# Mutational analysis of a nanobody designed against a Paenibacillus recombinase family protein

The target was a recombinase family protein from Paenibacillus, possibly a single domain of it.

Target sequence: MKAMAILRDSSFESAEEQRLSITSFAQSENIKVAYWHQIFEDNYAGIYDKLPKLDAVIVTKVSRISKEVKMLDEFKKTLYKNGVKLISMFS

Starting nanobody, numbered sequentially along the chain: DVQLVESGGGLVQAGGSLRLSCAASGFTVRDYNMYWGRQAPGKGREWVSGIFGGSGDTAYAKSVKGRFTISRDNAKNTLYLQMNNLKPEDTALYYCARFDKDVGYRFYWGQGTQVTVSS

Predicted complex (target, then binder):
Amino acid sequence: MKAMAILRDSSFESAEEQRLSITSFAQSENIKVAYWHQIFEDNYAGIYDKLPKLDAVIVTKVSRISKEVKMLDEFKKTLYKNGVKLISMFS
Amino acid sequence: DVQLVESGGGLVQAGGSLRLSCAASGFTVRDYNMYWGRQAPGKGREWVSGIFGGSGDTAYAKSVKGRFTISRDNAKNTLYLQMNNLKPEDTALYYCARFDKDVGYRFYWGQGTQVTVSS
């Protein structure tokens, strides 16, 4: 299983803490994290062109992708169209 | 039906110890990677510890390494978290979890047990 991890720095959970949690989880589940993408200032460049190569996207929470309901829904639809699972560790 | 029920939380003085239990039903604990997470007031949930299925290898968050020990009792189908030298910052709702790799790539979390550490 091949995945991309998406990170977004937060006062409650730093990008480093997110990376450690995702790494430990992925190793225990034998998931290869082929791409790491940290979002700065809502820059999503480079995510969408990798989706056809992936089985999953991993986040600690869906809010790492977006807090905007419309953007999150559109992102989930794009994953579904590409056969990519969304794995959210904590909610 | 997969079910996880945490217990053993309570109020404890700083420096004290608690042992949390996670009773599992609907699956065999040894066959899966099992996790503990926690959520402090005003914070997001964080990963605390894991025990790897089959091998029994363990992993810990830096903030708890050396103080917390994850274990399992396969005869009782129960996961444990031994917490020693507790600090006020360990105050949180503690959850156990299983990740389901076979169906839906989903986490199954319990309801949690409250740990409160007074200074």

All structures and binding effects described here were computed, and none was measured.

## 1. Proline at 33, phenylalanine at 35 and histidine at 105

The first trial gave the binder proline in place of Asn33 and phenylalanine in place of Tyr35, both in CDR1, and histidine in place of Tyr105 in CDR3. Asn33 had hydrogen-bonded to target Glu29, while Tyr35 had rested against target Phe25 and hydrogen-bonded to Ser28 and Glu29. Tyr105 had covered target Met1, Lys85 and Ile87.

The calculation disfavored this variant, so the starting design remained the reference, the best design so far and the basis for the next trial. The variant could not be placed reliably on the target. Losing two hydrogen-bond donors to Glu29 was a plausible cause, but could not be separated from the change at 105.

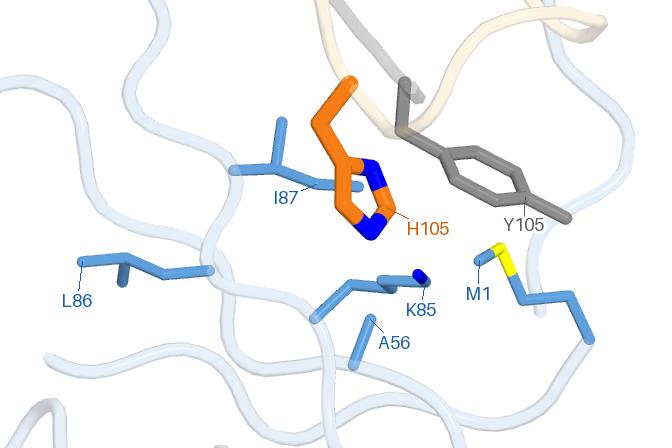
Histidine in place of binder Tyr105, overlaid on the earlier pose near target Met1, Lys85 and Ile87, with the old side chain gray, the new one orange and target residues blue. Only one of the repeated predictions is pictured each time, with dashes for its possible hydrogen bonds; some don't hold up in repeat predictions, and the text doesn't count them.

## 2. Tyrosine at 99, threonine at 101 and leucine at 107

The binder's CDR3 received tyrosine in place of Phe99, threonine in place of Lys101 and leucine in place of Phe107. Phe99 had touched target Phe25, Glu29 and Ile87, Lys101 had hydrogen-bonded to the Glu29 backbone, and Phe107 had lain against target Phe25 and Met89.

Together the mutations were predicted to be harmful, and they were dropped. No dependable model of the complex emerged. Altering two rings around target Phe25 may have spoiled a hydrophobic cluster, although the shorter side chain at 101 could also have contributed.

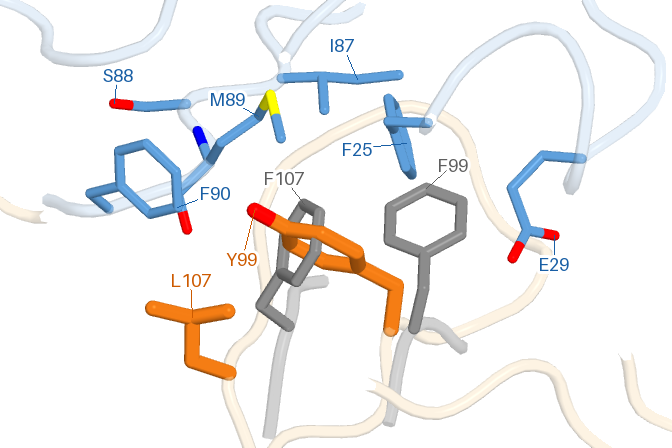
Tyrosine in place of binder Phe99 and leucine in place of Phe107, overlaid on the earlier pose near target Phe25, Glu29, Ile87 and Met89.

## 3. Valine at 105

Valine was introduced alone in place of binder Tyr105, whose ring had spanned target Met1, Lys85 and Ile87. This was expected to reduce affinity, and the reference stood. The binding geometry was uncertain, but a short, branched side chain probably could not cover the surface reached by tyrosine.

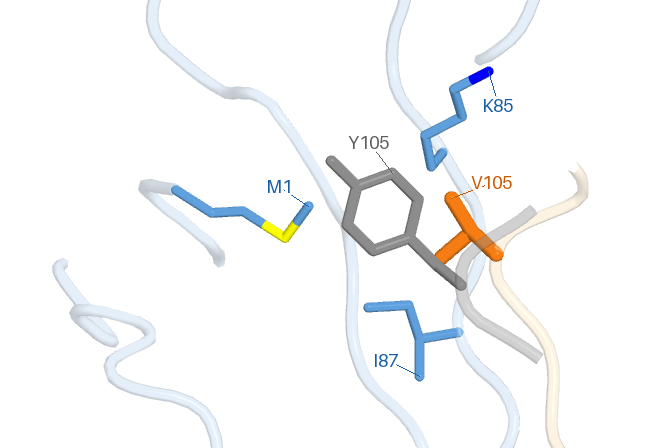
Valine in place of binder Tyr105, with target Met1, Lys85 and Ile87.

## 4. Serine at 33

This trial put serine in place of binder Asn33, a hydrogen-bond partner of target Glu29. The mutation was favored by the calculation, and the variant became the reference.

Serine also bonded to Glu29, so the contact alone did not explain the gain. Its compact hydroxyl may have met the carboxylate with less crowding than the larger amide.

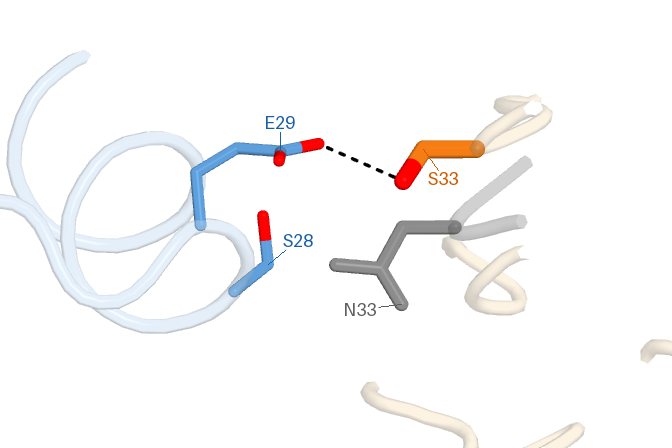
Serine in place of binder Asn33, with target Ser28 and Glu29.

## 5. Arginine at 101

Arginine was tried in place of binder Lys101, which in the new reference formed a salt bridge with target Glu29. Predicted affinity was essentially unchanged, and lysine was retained.

Arginine preserved the salt bridge and added a hydrogen bond to the Glu29 backbone. Either positive side chain apparently suited this acidic residue, and the extra bond brought no evident advantage.

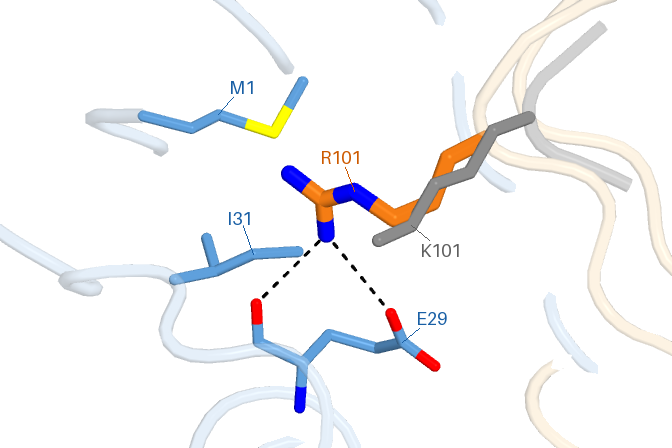
Arginine in place of binder Lys101, with target Met1, Glu29 and Ile31.

## 6. Lysine at 31

Lysine in place of binder Asp31 reversed the charge of a CDR1 residue that had no persistent contact with the target. The reversal was predicted to be harmless, but offered no gain and was not kept. Lysine likewise found no lasting partner, suggesting that charge mattered little here.

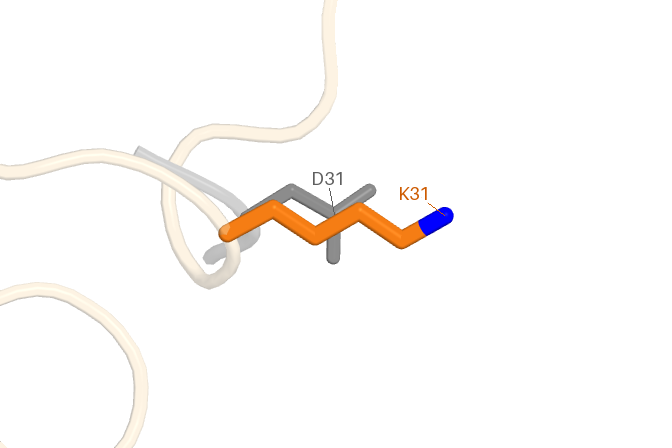
Lysine in place of binder Asp31, with no target residue near enough to be drawn.

## 7. Serine at 52

In CDR2, serine was put in place of binder Phe52, whose ring had leaned on target Ser28. The change was expected to enhance affinity and joined Ser33 in the reference.

Ser52 made no consistent contact with the target, so no new interaction accounted for the result. A bulky hydrophobic ring may have been a poor neighbor for the small, polar Ser28, and its removal may have let the surrounding interface settle.

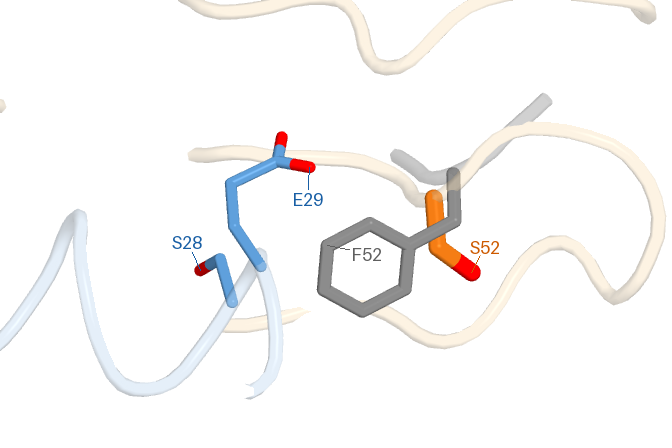
Serine in place of binder Phe52, with target Ser28 and Glu29.

## 8. Tyrosine at 33

The binder next carried tyrosine in place of Ser33, which had hydrogen-bonded to target Glu29. The calculation strongly disfavored it, and serine stayed.

No trustworthy binding arrangement was found. Although tyrosine also has a hydroxyl, it holds it at the end of a long, rigid ring. The order of preference, serine over asparagine and far over tyrosine, suggested that space beside the target helix was limited.

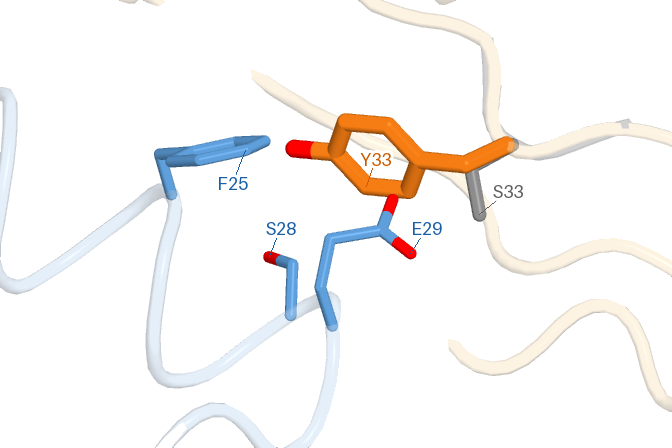
Tyrosine in place of binder Ser33, overlaid on the earlier pose near target Phe25, Ser28 and Glu29.

## 9. Alanine at 53

Alanine in place of binder Gly53 added a methyl group at a CDR2 position with no regular target contact. The predicted effect was neutral, leaving the reference as it was. Alanine did not engage the target either, and the loop seemed to have room for it.

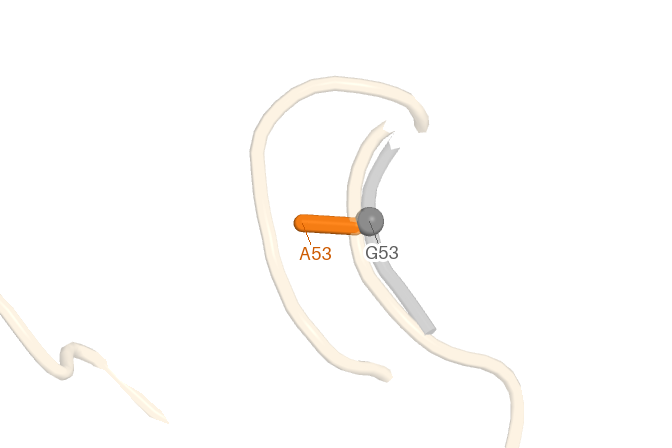
Alanine in place of binder Gly53, with no target residue close enough to show.

## 10. Valine at 105 alongside Ser33 and Ser52

Valine in place of binder Tyr105 was tried again, now with both serines present. The tyrosine had still been touching target Met1, Lys85 and Ile87. The mutation was expected to reduce affinity greatly and was discarded.

Valine reached Lys85 and Ile87 but not Met1, which binder Lys101 touched instead. Two framework interactions also disappeared: the salt bridge from binder Lys43 to target Glu17, and the hydrogen bond between the backbones of binder Gly44 and target Phe12. The tyrosine may therefore have helped to set the orientation of the whole nanobody.

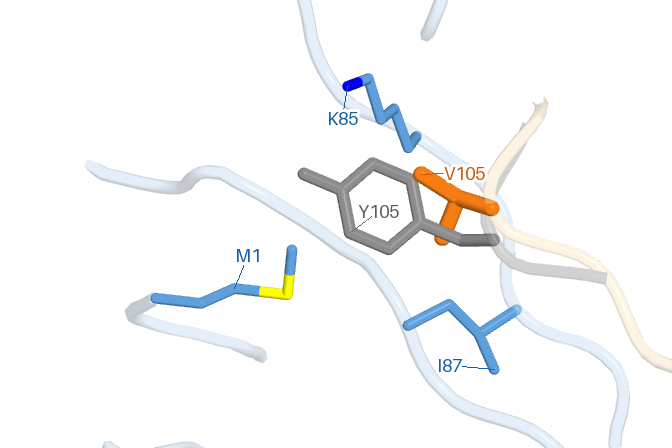
Valine in place of binder Tyr105, beside target Met1, Lys85 and Ile87.

## 11. Glycine at 35, asparagine at 101 and tyrosine at 107

This binder combined glycine in place of Tyr35, asparagine in place of Lys101 and tyrosine in place of Phe107. Tyr35 had contacted target Phe25 and hydrogen-bonded to Glu29, Lys101 had paired with the charge of Glu29, and Phe107 had touched target Phe25 and Met89.

The combination was predicted to be very harmful and was not carried forward. Its contacts could not be assigned with confidence. Removing a ring, losing a positive charge and bringing a hydroxyl into a hydrophobic patch were all possible causes.

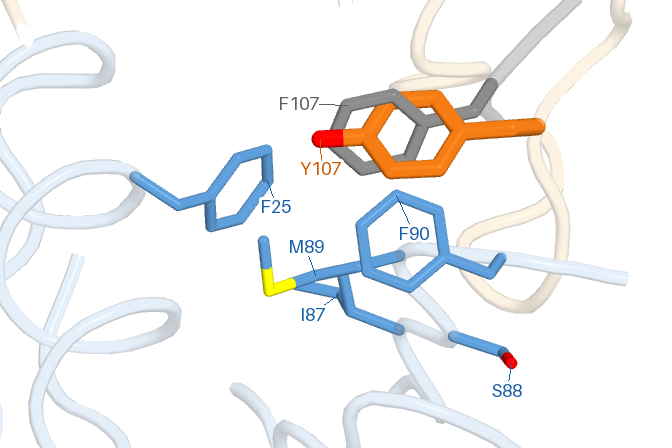
Tyrosine in place of binder Phe107, with target Phe25, Ile87, Met89 and Phe90.

## 12. Phenylalanine at 35, aspartate at 105 and methionine at 107

The binder received phenylalanine in place of Tyr35, aspartate in place of Tyr105 and methionine in place of Phe107. On the target, Tyr35 had engaged Phe25 and Glu29, Tyr105 had covered Met1, Lys85 and Ile87, and Phe107 had met Phe25 and Met89.

This set was heavily disfavored by the calculation, and the reference was unchanged. The model did not settle on a credible complex. Aspartate could in principle have paired with target Lys85, but any such benefit was presumably outweighed by the loss of a hydroxyl and two aromatic rings.

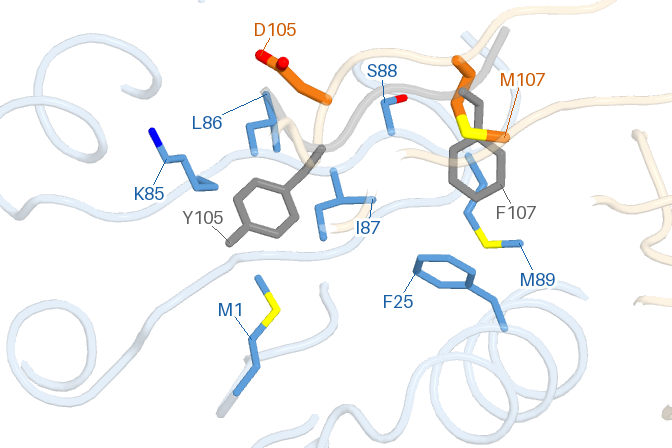
Methionine in place of binder Phe107 and aspartate in place of Tyr105, overlaid on the earlier pose near target Met1, Phe25, Lys85, Ile87 and Met89.

## 13. Phenylalanine at 35, arginine at 105 and isoleucine at 107

Phenylalanine in place of binder Tyr35 was now accompanied by arginine in place of Tyr105 and isoleucine in place of Phe107. Between them, the original rings had contacted target Met1, Phe25, Glu29, Lys85, Ile87 and Met89.

A large reduction in affinity was expected, and none of the mutations was kept. The variant's position on the target was again unresolved. The result was consistent with a need for the Tyr35 hydroxyl or for flat rings in CDR3, without distinguishing between them.

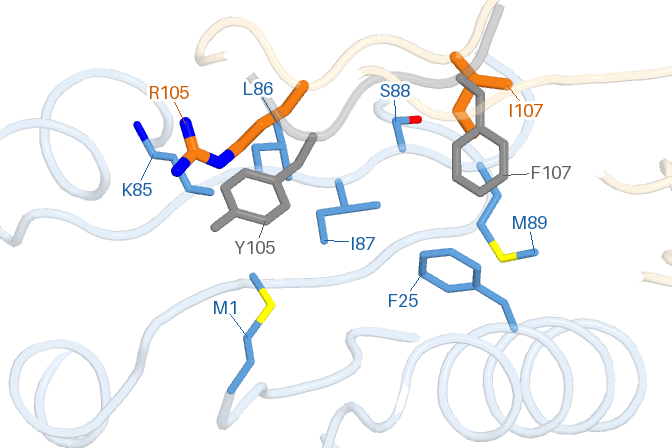
Arginine in place of binder Tyr105 and isoleucine in place of Phe107, overlaid on the earlier pose near target Met1, Phe25, Lys85, Ile87 and Met89.

## 14. Serine at 100 and arginine at 101 and 103

The binder's CDR3 was given serine in place of Asp100, arginine in place of Lys101 and arginine in place of Val103. Of the old residues, only Lys101 had consistently engaged the target, through its salt bridge with Glu29. The mutations were predicted to be helpful, and all three entered the reference.

Arg101 kept the salt bridge and hydrogen-bonded to the Glu29 backbone, while Ser100 and Arg103 made no lasting target contact. Elsewhere, binder Trp47 gained a backbone hydrogen bond to target Ser21. The more positive loop may have complemented Glu29 or adopted a better shape. No single mutation could be credited, particularly as Arg101 alone had been neutral in an earlier background.

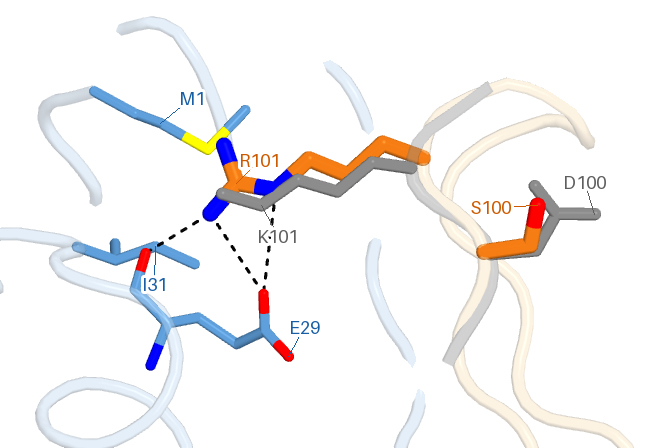
Arginine in place of binder Lys101 and serine in place of Asp100, with target Met1, Glu29 and Ile31.

## 15. Leucine at 105

Leucine was tested in place of binder Tyr105, which still lay across target Met1, Lys85 and Ile87. The calculation disfavored the mutation, and tyrosine was retained.

Leucine touched the same residues, but the backbone hydrogen bonds from binder Gly44 to target Phe12 and from binder Trp47 to target Ser21 were lost. As with valine, an aliphatic replacement appeared to disturb distant framework contacts, suggesting that the shape of the side chain mattered as well as its hydrophobicity.

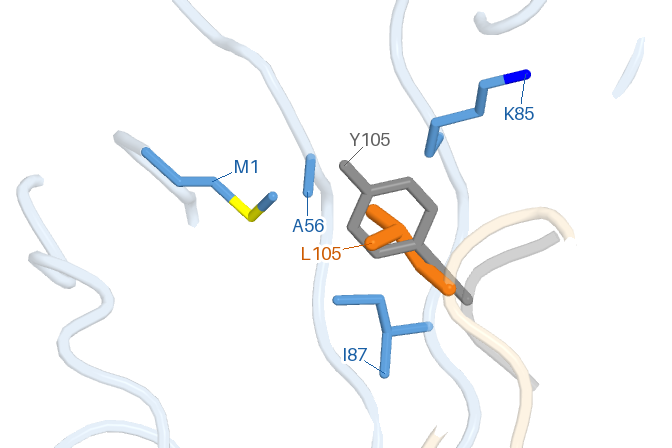
Leucine in place of binder Tyr105, with target Met1, Ala56, Lys85 and Ile87.

## 16. Proline at 53

Proline was put in place of binder Gly53, which had no stable partner on the target. It was predicted to be harmless but of no benefit, and glycine remained. Proline also stayed out of regular contact. Together with the alanine result, this suggested that the flexibility of glycine was not needed here.

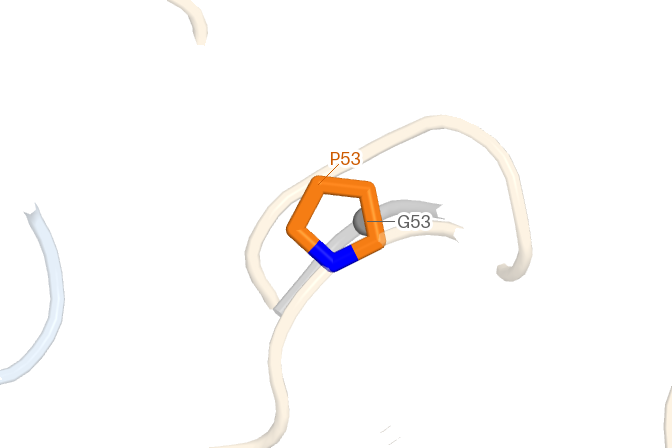
Proline in place of binder Gly53, with no target residue near enough to appear.

## The final design and the preferences of the target

The best design overall came from trial 14 and carried Ser33, Ser52, Ser100, Arg101 and Arg103. It was strongly favored over the starting nanobody by the calculation, although its interface was predicted with only moderate confidence.

Final sequence: DVQLVESGGGLVQAGGSLRLSCAASGFTVRDYSMYWGRQAPGKGREWVSGISGGSGDTAYAKSVKGRFTISRDNAKNTLYLQMNNLKPEDTALYYCARFSRDRGYRFYWGQGTQVTVSS

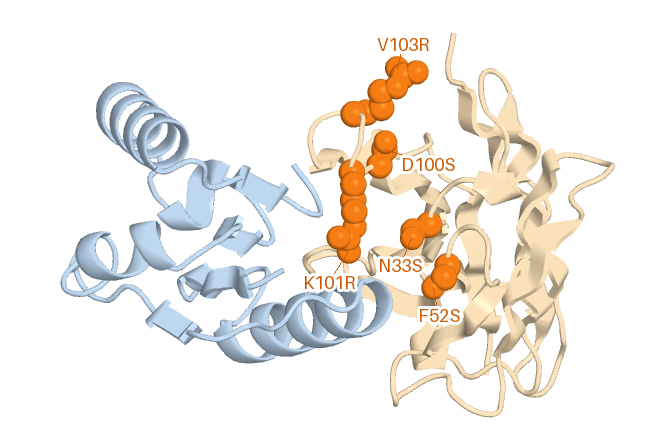
The whole final complex, with the target pale blue, the binder pale orange and the side chains that differ from the start as orange spheres.

The predictions favored aromatic side chains over the target's hydrophobic surface. Binder Tyr35, Phe99 and Phe107 surrounded target Phe25 on a helix, with the two phenylalanines extending to Ile87 and Met89, respectively. Binder Tyr105 covered target Met1 and the strand residues Lys85 and Ile87. The evidence was firmest for Tyr105, since the other three rings were changed only in combinations.

Around target Glu29, the predictions favored hydrogen-bond donors and positive charge: a small serine at binder position 33, probably the hydroxyl of Tyr35, and lysine or arginine at 101. Serine was preferred to phenylalanine at 52, and Ser100 and Arg103 were supported only as a set with Arg101. The binder's framework completed the modelled interface, with Lys43 at target Glu17, Gly44 at Phe12, Trp47 at Ser21, Ser24 and Met89, Arg45 at Phe90, and Trp109 at Met89 and Phe90, although none of these positions was varied.

Binder positions 31 and 53 tolerated the mutations tried without predicted gain. The calculations argued against a bulky residue at 33, an aliphatic side chain at 105, and combined mutations that stripped aromatic rings from the hydrophobic surface or polar partners from target Glu29.